# Recognition of an angiopoietin-1-like protein by a nanobody

The target is an angiopoietin-1-like protein from oysters (Ostreidae), or possibly one domain of it: MDISEGGWTVIQNRFNGSLDFNRNWTDYKNGFGSPIGEYWIGNEVIYELTKNLSNFLHVTIMLTNVISLFQQYETLSIANELDNYILYLVGNSSGTLGDRMIKVPSGGKLNGMRFSTKDRDNDRHPGSCANKHLGGWWHNSCHDLYGSSSWIQPWYPKIGGGALIRETVMMVKRSYGKTTRSKSVSRNGRGNLLFWIFLQEL

The starting binder is a nanobody: QVQLVESGGGLVQPGRSLRLSCAASGYTLSSAIVAWYRQAPGKQRELVASIINDDQTVYADSVKGRFTISRDNGKNTVYLQMNSLKPEDTAVYYCNVIVKDYWGQGTQVTVSS

Predicted starting complex, target first:
Amino acid sequence: MDISEGGWTVIQNRFNGSLDFNRNWTDYKNGFGSPIGEYWIGNEVIYELTKNLSNFLHVTIMLTNVISLFQQYETLSIANELDNYILYLVGNSSGTLGDRMIKVPSGGKLNGMRFSTKDRDNDRHPGSCANKHLGGWWHNSCHDLYGSSSWIQPWYPKIGGGALIRETVMMVKRSYGKTTRSKSVSRNGRGNLLFWIFLQEL
Amino acid sequence: QVQLVESGGGLVQPGRSLRLSCAASGYTLSSAIVAWYRQAPGKQRELVASIINDDQTVYADSVKGRFTISRDNGKNTVYLQMNSLKPEDTAVYYCNVIVKDYWGQGTQVTVSS
């Protein structure tokens, strides 16, 4: 599953469940896991990658029957920590998974939501969706509890129709904006928040 | 050439209302996320409100219930209706296209006690 080695940065990877994604605000801010395994890259890194440039968001899931589904969003940006990393998705999406973030008919759209964790409840529900679903995310009102991706992955544990999700990957890629000095951003290296941010500035 | 031009600022008494306008040329606001920020002297620029699409808006806690952001696509303009103004709302107000980082030059709002 290699998308262009010149463009995509993996911001979330989950393939066997060995990493606990029920983390606090500080862990989601700074990132957790291993770049050679399962991880969340860190909300500060996502903010720095997306604050000044258009970035595609690409989400891939693999089902237990090894069918891959994806959804690609035209532009992702998140706000800084003072604004609780508000999720901004601009434009449309396309793919085989279906839009679960912008135009959700049940009123559980994620676009415009603040990030929430078990220790910081910023959702629209009276209780904490992050505590109920054991994961940090841009929770609204715990939308679609059965097919909800609110545990920490957009679409875990399953998508509509009862299909079971085995793996999820979220990636971003600079779409356009700066015409020169674009470089691939590696997902390797522990403690790499500053490294990622510095490379993005180039 | 993209330009964002803010207007509608001024000096008002506490409790009164103002409506700010952000008009764009060279860029279509109807599909953009547009935000209003404000900056008081000596302070950091802070988010006031943003409009993502016709049915979703975000507000700073300090202005929720008093300010309303809206969009008129026919005029390529985003508005900030500011009701029940307080002296702490005194600032230069800027509009911004979030992803493209386009900014206007700002409009002064002064609420004198």

The site comprises target strand residues, including T75 and L87 to V90, and loop residues, including K51 to S54, K109, N111, G112 and R114. Numbering runs sequentially along each chain and follows no antibody scheme. All structures and binding effects here are computed estimates that await experimental confirmation.

## The CDR2 and CDR3 loops

Round 1 makes two changes to the binder, N53→D in CDR2 and D101→G in CDR3. The starting design cannot be placed reliably on the target, so the old contacts are unknown. Given this pair, the model would expect improved binding. A defined pose emerges in which G101 grazes target N52 and D53 has no steady partner. These sparse contacts do not explain the gain. Both changes are carried forward.

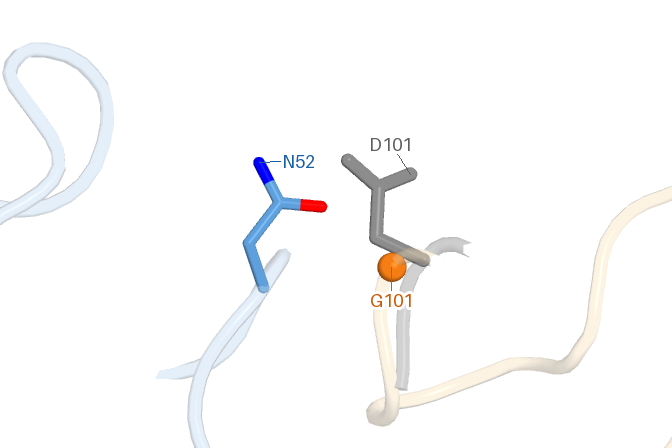
D101→G beside target N52, with the old side chain gray, the new one orange and target residues blue. Only one of the repeated predictions is pictured each time, with dashes for its possible hydrogen bonds; only those that persist from model to model count as bonds in the text.

Round 2 tries V99→A in CDR3, where valine rests against target S54 and T75. Under this change, predicted affinity moves sharply upward. The backbone of A99 now hydrogen-bonds with target S54, including a main-chain pairing. The smaller side chain probably lets the two backbones approach, and it is kept.

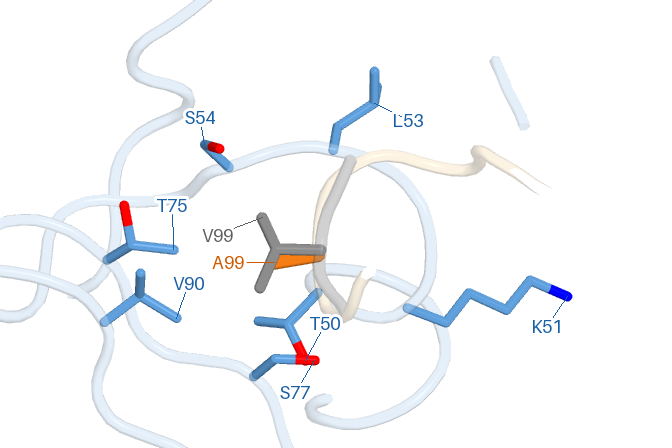
V99→A among target K51, S54, T75 and S77.

Round 3 combines I52→F and V58→I in CDR2. Binder I52 lies against target Y88 and N111, and binder V58 against target G112. The computed consequence is strengthened binding. F52 keeps the old partners and adds target G112, while I58 settles on target I86 and Y88. Elsewhere, binder D53 hydrogen-bonds to the target G91 backbone, binder Q56 bonds to target K109, and binder D61 forms a salt bridge with target R114, which loses its bond to the binder's Y59 backbone. Fuller nonpolar coverage of target Y88 is a plausible cause, though neither change can be credited alone. Both are retained.

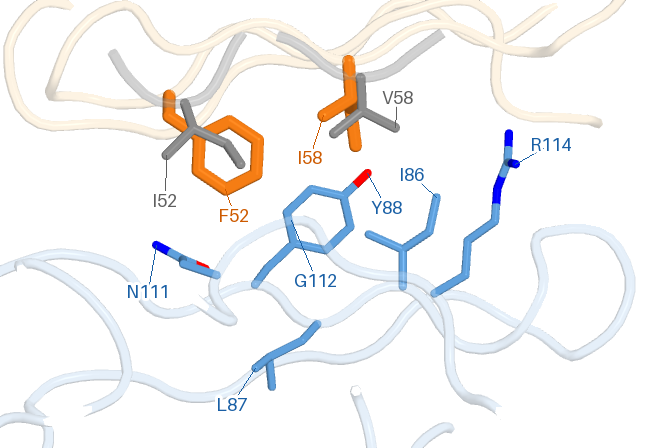
I52→F and V58→I with target I86, Y88, N111 and G112.

## The surface around target Y88

Round 4 tests I58→N, replacing the side chain that covers target I86 and Y88. Given this change, the model would expect greatly diminished binding. N58 hydrogen-bonds to the target G112 backbone, but the packing is gone. Binder S50 also loses hold of target Y88, and binder D53 of target G91. The new polar bond seems a poor exchange for nonpolar contact, and isoleucine stays.

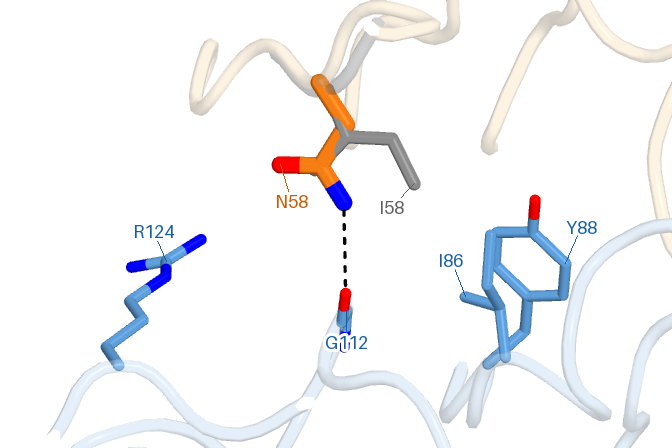
I58→N near target I86, Y88 and G112.

Round 5 pairs F52→Y with G101→A. In the best design so far, F52 contacts target Y88, N111 and G112, and G101 shares a main-chain hydrogen bond with target N52. Under these changes, modelled affinity moves steeply downward. Y52 bonds to the backbone of target L87 and G112 but stops packing against the latter, and A101 touches target N52 without the main-chain bond. The hydroxyl may shift the ring, or the methyl may hinder backbone pairing. Neither is adopted.

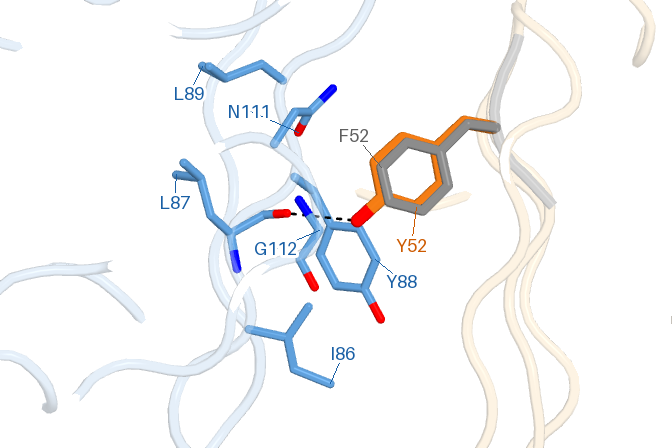
F52→Y with target L87, Y88, N111 and G112.

Round 6 introduces I58→D and K100→N. The isoleucine sits on target I86 and Y88, and the lysine, in CDR3, hydrogen-bonds to target S54. The predicted consequence is much weaker binding. N100 still bonds to target S54, and D58 gains a salt bridge with target R124, but neither D58 nor binder S50 holds target Y88. Uncovering that ring is the likelier cost, and the pair is dropped.

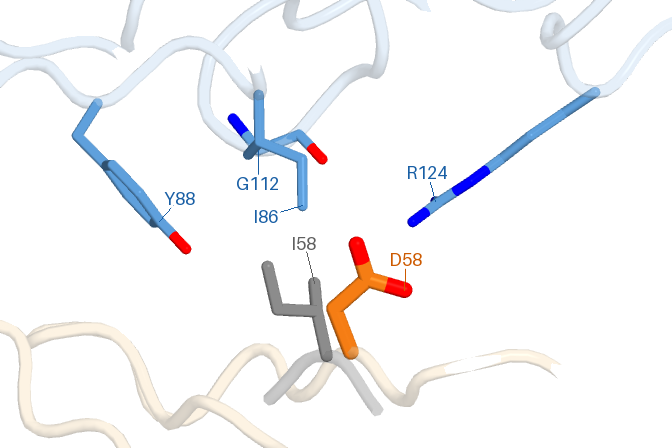
I58→D near target I86, Y88 and R124.

Round 7 brings the opposite charge, I58→R, to the position facing target I86 and Y88. Given arginine here, the model would expect far poorer binding. R58 leans on target G112 and bonds to its backbone, but lies near the positive target R124, and binder D53 releases target G91. Repulsion may contribute, yet amide, acid and base all fare badly, which points to the lost hydrophobic packing. I58 remains.

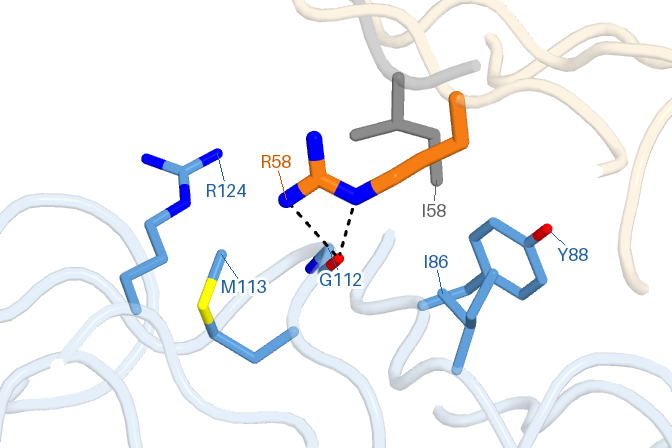
I58→R near target Y88, G112 and R124.

## CDR1 and the loop contacts at target S54 and K109

Round 8 joins I33→F in CDR1 with K100→L. Binder I33 touches target Y88 and V90, and binder K100 bonds to target S54. Under this pair, predicted affinity falls a long way. F33 adds contact with target L89, but L100 only brushes target N52 and S54, and binder D53 loses its bond to target G91. A bulkier ring may displace neighbouring contacts, and leucine's side chain cannot hydrogen-bond. Both are set aside.

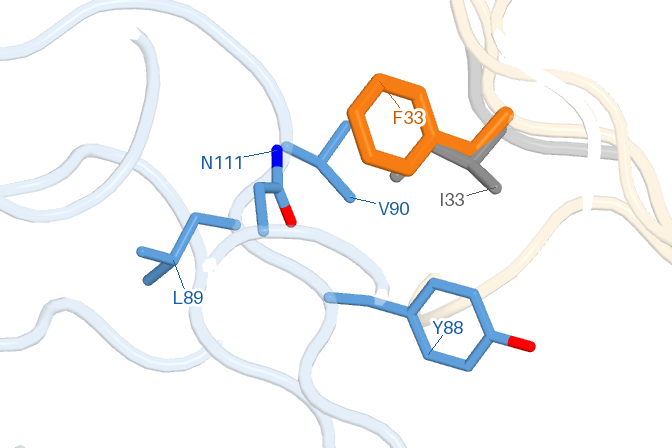
I33→F against target Y88, L89 and V90.

Round 9 makes F52→G and D54→W in CDR2. The phenylalanine lies on target Y88, N111 and G112, and the aspartate forms a salt bridge with target K109. The computed consequence is severely weakened binding. No reliable pose remains, so the loss of ring and charge is only a likely explanation. The best design so far is unchanged.

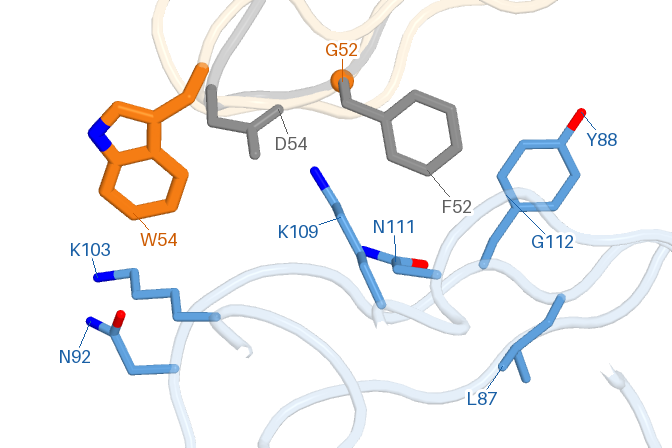
D54→W and F52→G, laid onto the earlier design's pose, near target Y88, K109 and N111.

Round 10 couples I33→F with D54→Q, altering the binder's contacts with target Y88 and V90 and its salt bridge to target K109. Given these changes, the model would expect much reduced binding. F33 again reaches target L89, while Q54 finds no lasting partner. Binder D53 switches from target G91 to N111, and binder Q56 loses its bond to the target N111 backbone. Either added bulk or lost charge could unsettle this polar network, and neither change is kept.

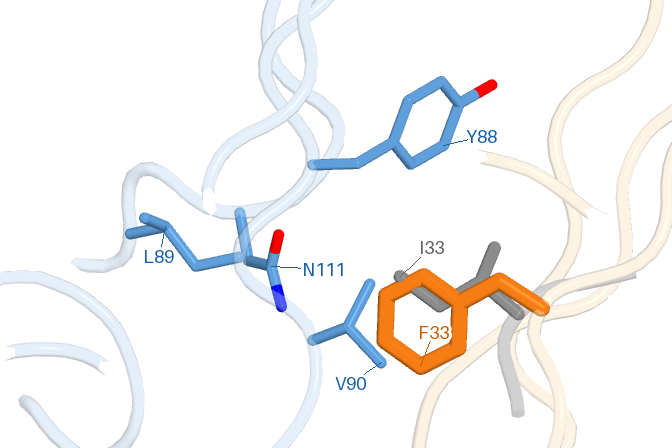
I33→F beside target Y88, L89, V90 and N111.

Round 11 tries I33→L and Y59→L. Binder I33 rests on target Y88 and V90, while binder Y59, in CDR2, only skims target R114. Under the two leucines, modelled affinity drops sharply. Both keep the former contacts, although binder K64 now lies close to the like-charged target R114. That repulsion may matter, but the contacts do not readily explain so large a loss. The variant is discarded.

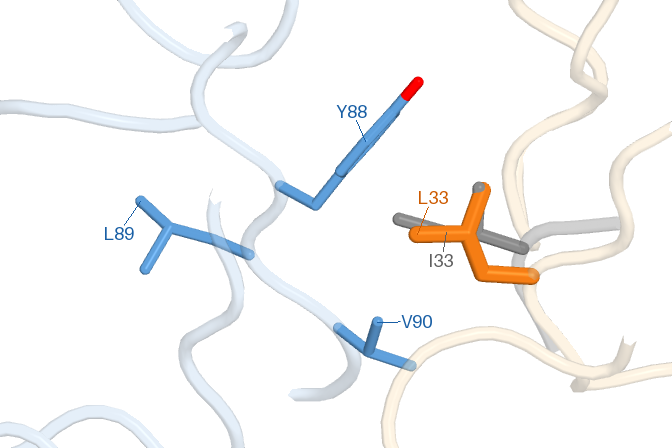
I33→L with target Y88, L89 and V90.

Round 12 combines F52→I with A99→L. The ring covers target Y88, N111 and G112, and the alanine backbone pairs with target S54. The predicted consequence is greatly weakened binding, with no dependable pose. Since I52 allows a pose in earlier rounds, suspicion falls on leucine crowding the backbone pairing, though it is not tested alone. F52 and A99 stay.

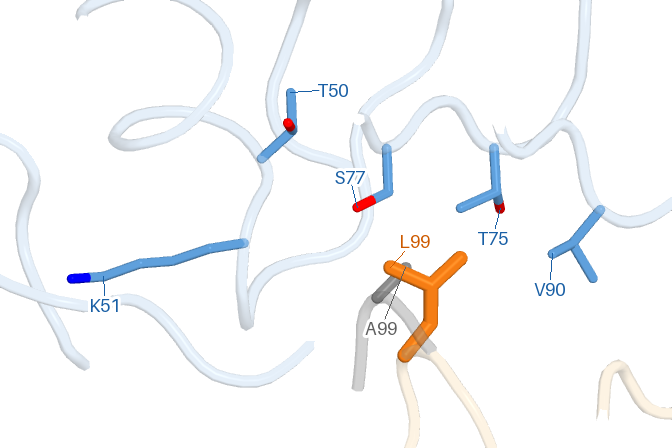
A99→L among target T50, K51, T75 and S77.

## Side chains and backbone along CDR2 and CDR3

Round 13 applies D54→P to the binder's salt-bridge partner for target K109. Given proline, the model would expect strongly diminished binding. P54 makes no stable contact, and binder D53 loses its bond to target G91. The missing charge probably matters, although proline may also distort the loop. Aspartate is retained.

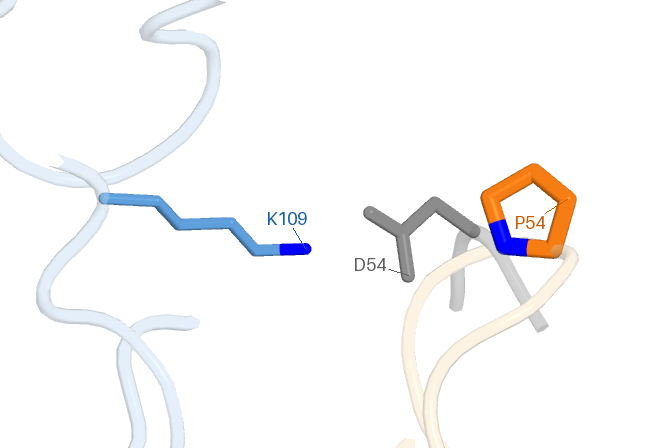
D54→P beside target K109.

Round 14 makes F52→D, where the ring meets target Y88, N111 and G112. Under this change, computed affinity moves far downward, and the binder can no longer be placed with confidence. A short, charged side chain presumably cannot replace a broad nonpolar face, and it is costly to withdraw from water. Phenylalanine stays.

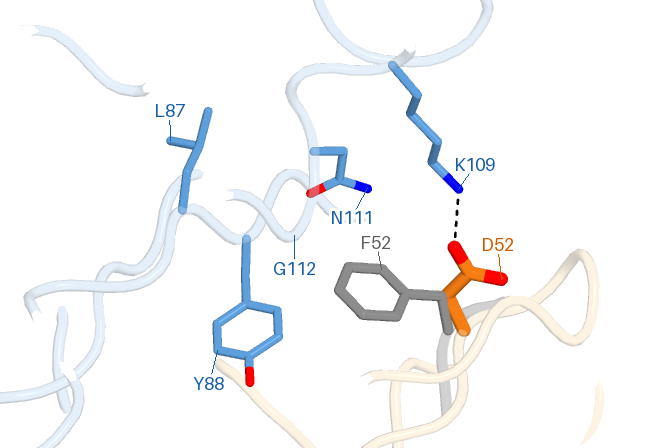
F52→D near target Y88, K109, N111 and G112.

Round 15 pairs D54→G with K100→Q, at residues that engage target K109 and S54 respectively. The expected consequence is weakened binding. G54 has no steady contact, Q100 only grazes target N52 and S54, and binder D53 parts from target G91. Lost polar bonds in either loop could account for the decline, and the pair is not kept.

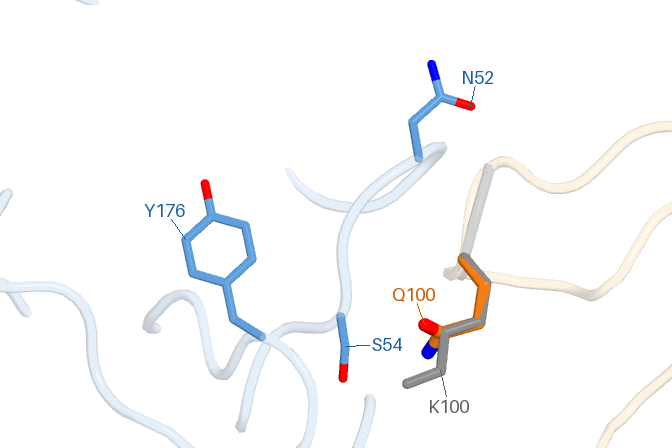
K100→Q with target N52, S54 and Y176.

Round 16 tests F52→Y with Y59→F. Binder F52 lies against target Y88, N111 and G112, and binder Y59 lightly touches target R114. Given this exchange, the model would expect diminished binding. Y52 preserves the packing and adds hydrogen bonds to the backbone of target L87 and G112, while F59 still skims target R114. The contacts alone do not explain the loss, but the new bonds may fail to repay stripping water from the hydroxyl. Neither change is adopted.

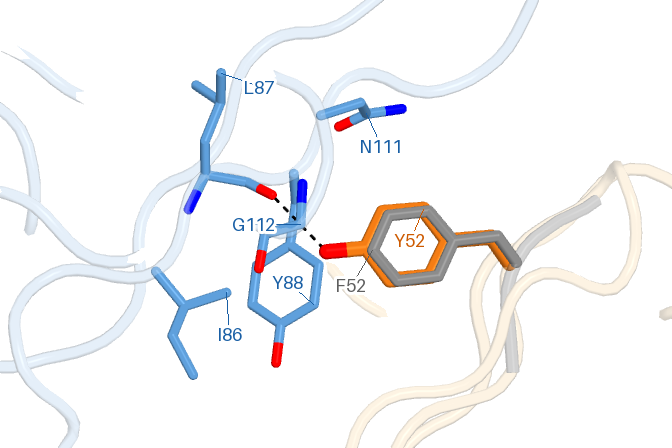
F52→Y beside target L87, Y88, N111 and G112.

Round 17 combines D54→P and A99→Y, at the salt bridge to target K109 and the backbone pairing with target S54. Under these changes, predicted affinity falls steeply, and no trustworthy pose is found. Proline alone is already very costly, so any crowding by tyrosine remains conjecture. Both are rejected.

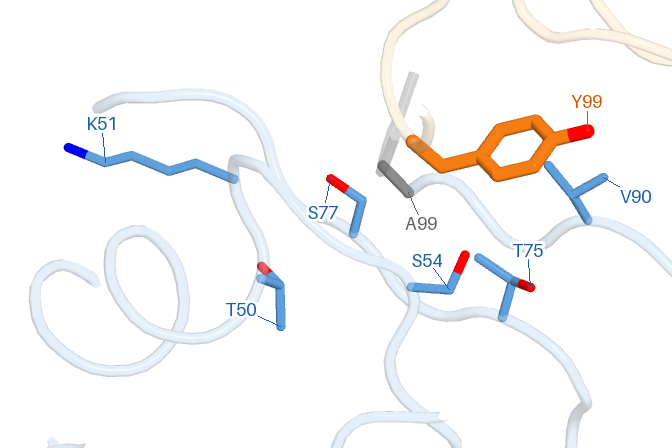
A99→Y among target K51, S54, T75 and S77.

## The whole interface

The best design overall comes from round 3 and carries I52→F, N53→D, V58→I, V99→A and D101→G. It is predicted to bind far better than the starting nanobody, through a confidently modelled interface.

Its sequence is: QVQLVESGGGLVQPGRSLRLSCAASGYTLSSAIVAWYRQAPGKQRELVASIFDDDQTIYADSVKGRFTISRDNGKNTVYLQMNSLKPEDTAVYYCNVIAKGYWGQGTQVTVSS

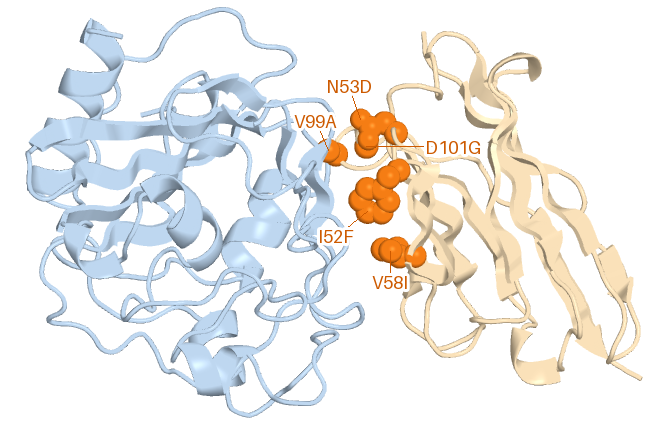
The final complex, with the target pale blue, the binder pale orange and side chains that differ from the start as orange spheres.

The predictions favor a largely nonpolar cover over target Y88, formed by binder I33, F52, I58 and I98, with a hydrogen bond from binder S50. Of the residues tried, isoleucine suits binder position 58, where polar and charged replacements fare badly despite making new bonds. Phenylalanine suits position 52, where aspartate is strongly disfavored. Tyrosine at 52, and leucine or phenylalanine at 33, also appear unfavorable, though each is tested only alongside another change.

Around this centre, the predictions favor acidic binder residues facing target bases, D54 opposite K109 and D61 opposite R114, supported by hydrogen bonds from binder D53 and Q56 and by framework L47 against target D83. In CDR3 they favor a small A99 and a flexible G101, whose backbones pair with target S54 and N52, with a hydrogen-bonding side chain such as lysine between them. They argue against adding bulk at these backbone contacts, removing the charge at binder position 54, or trading hydrophobic packing for an isolated polar bond.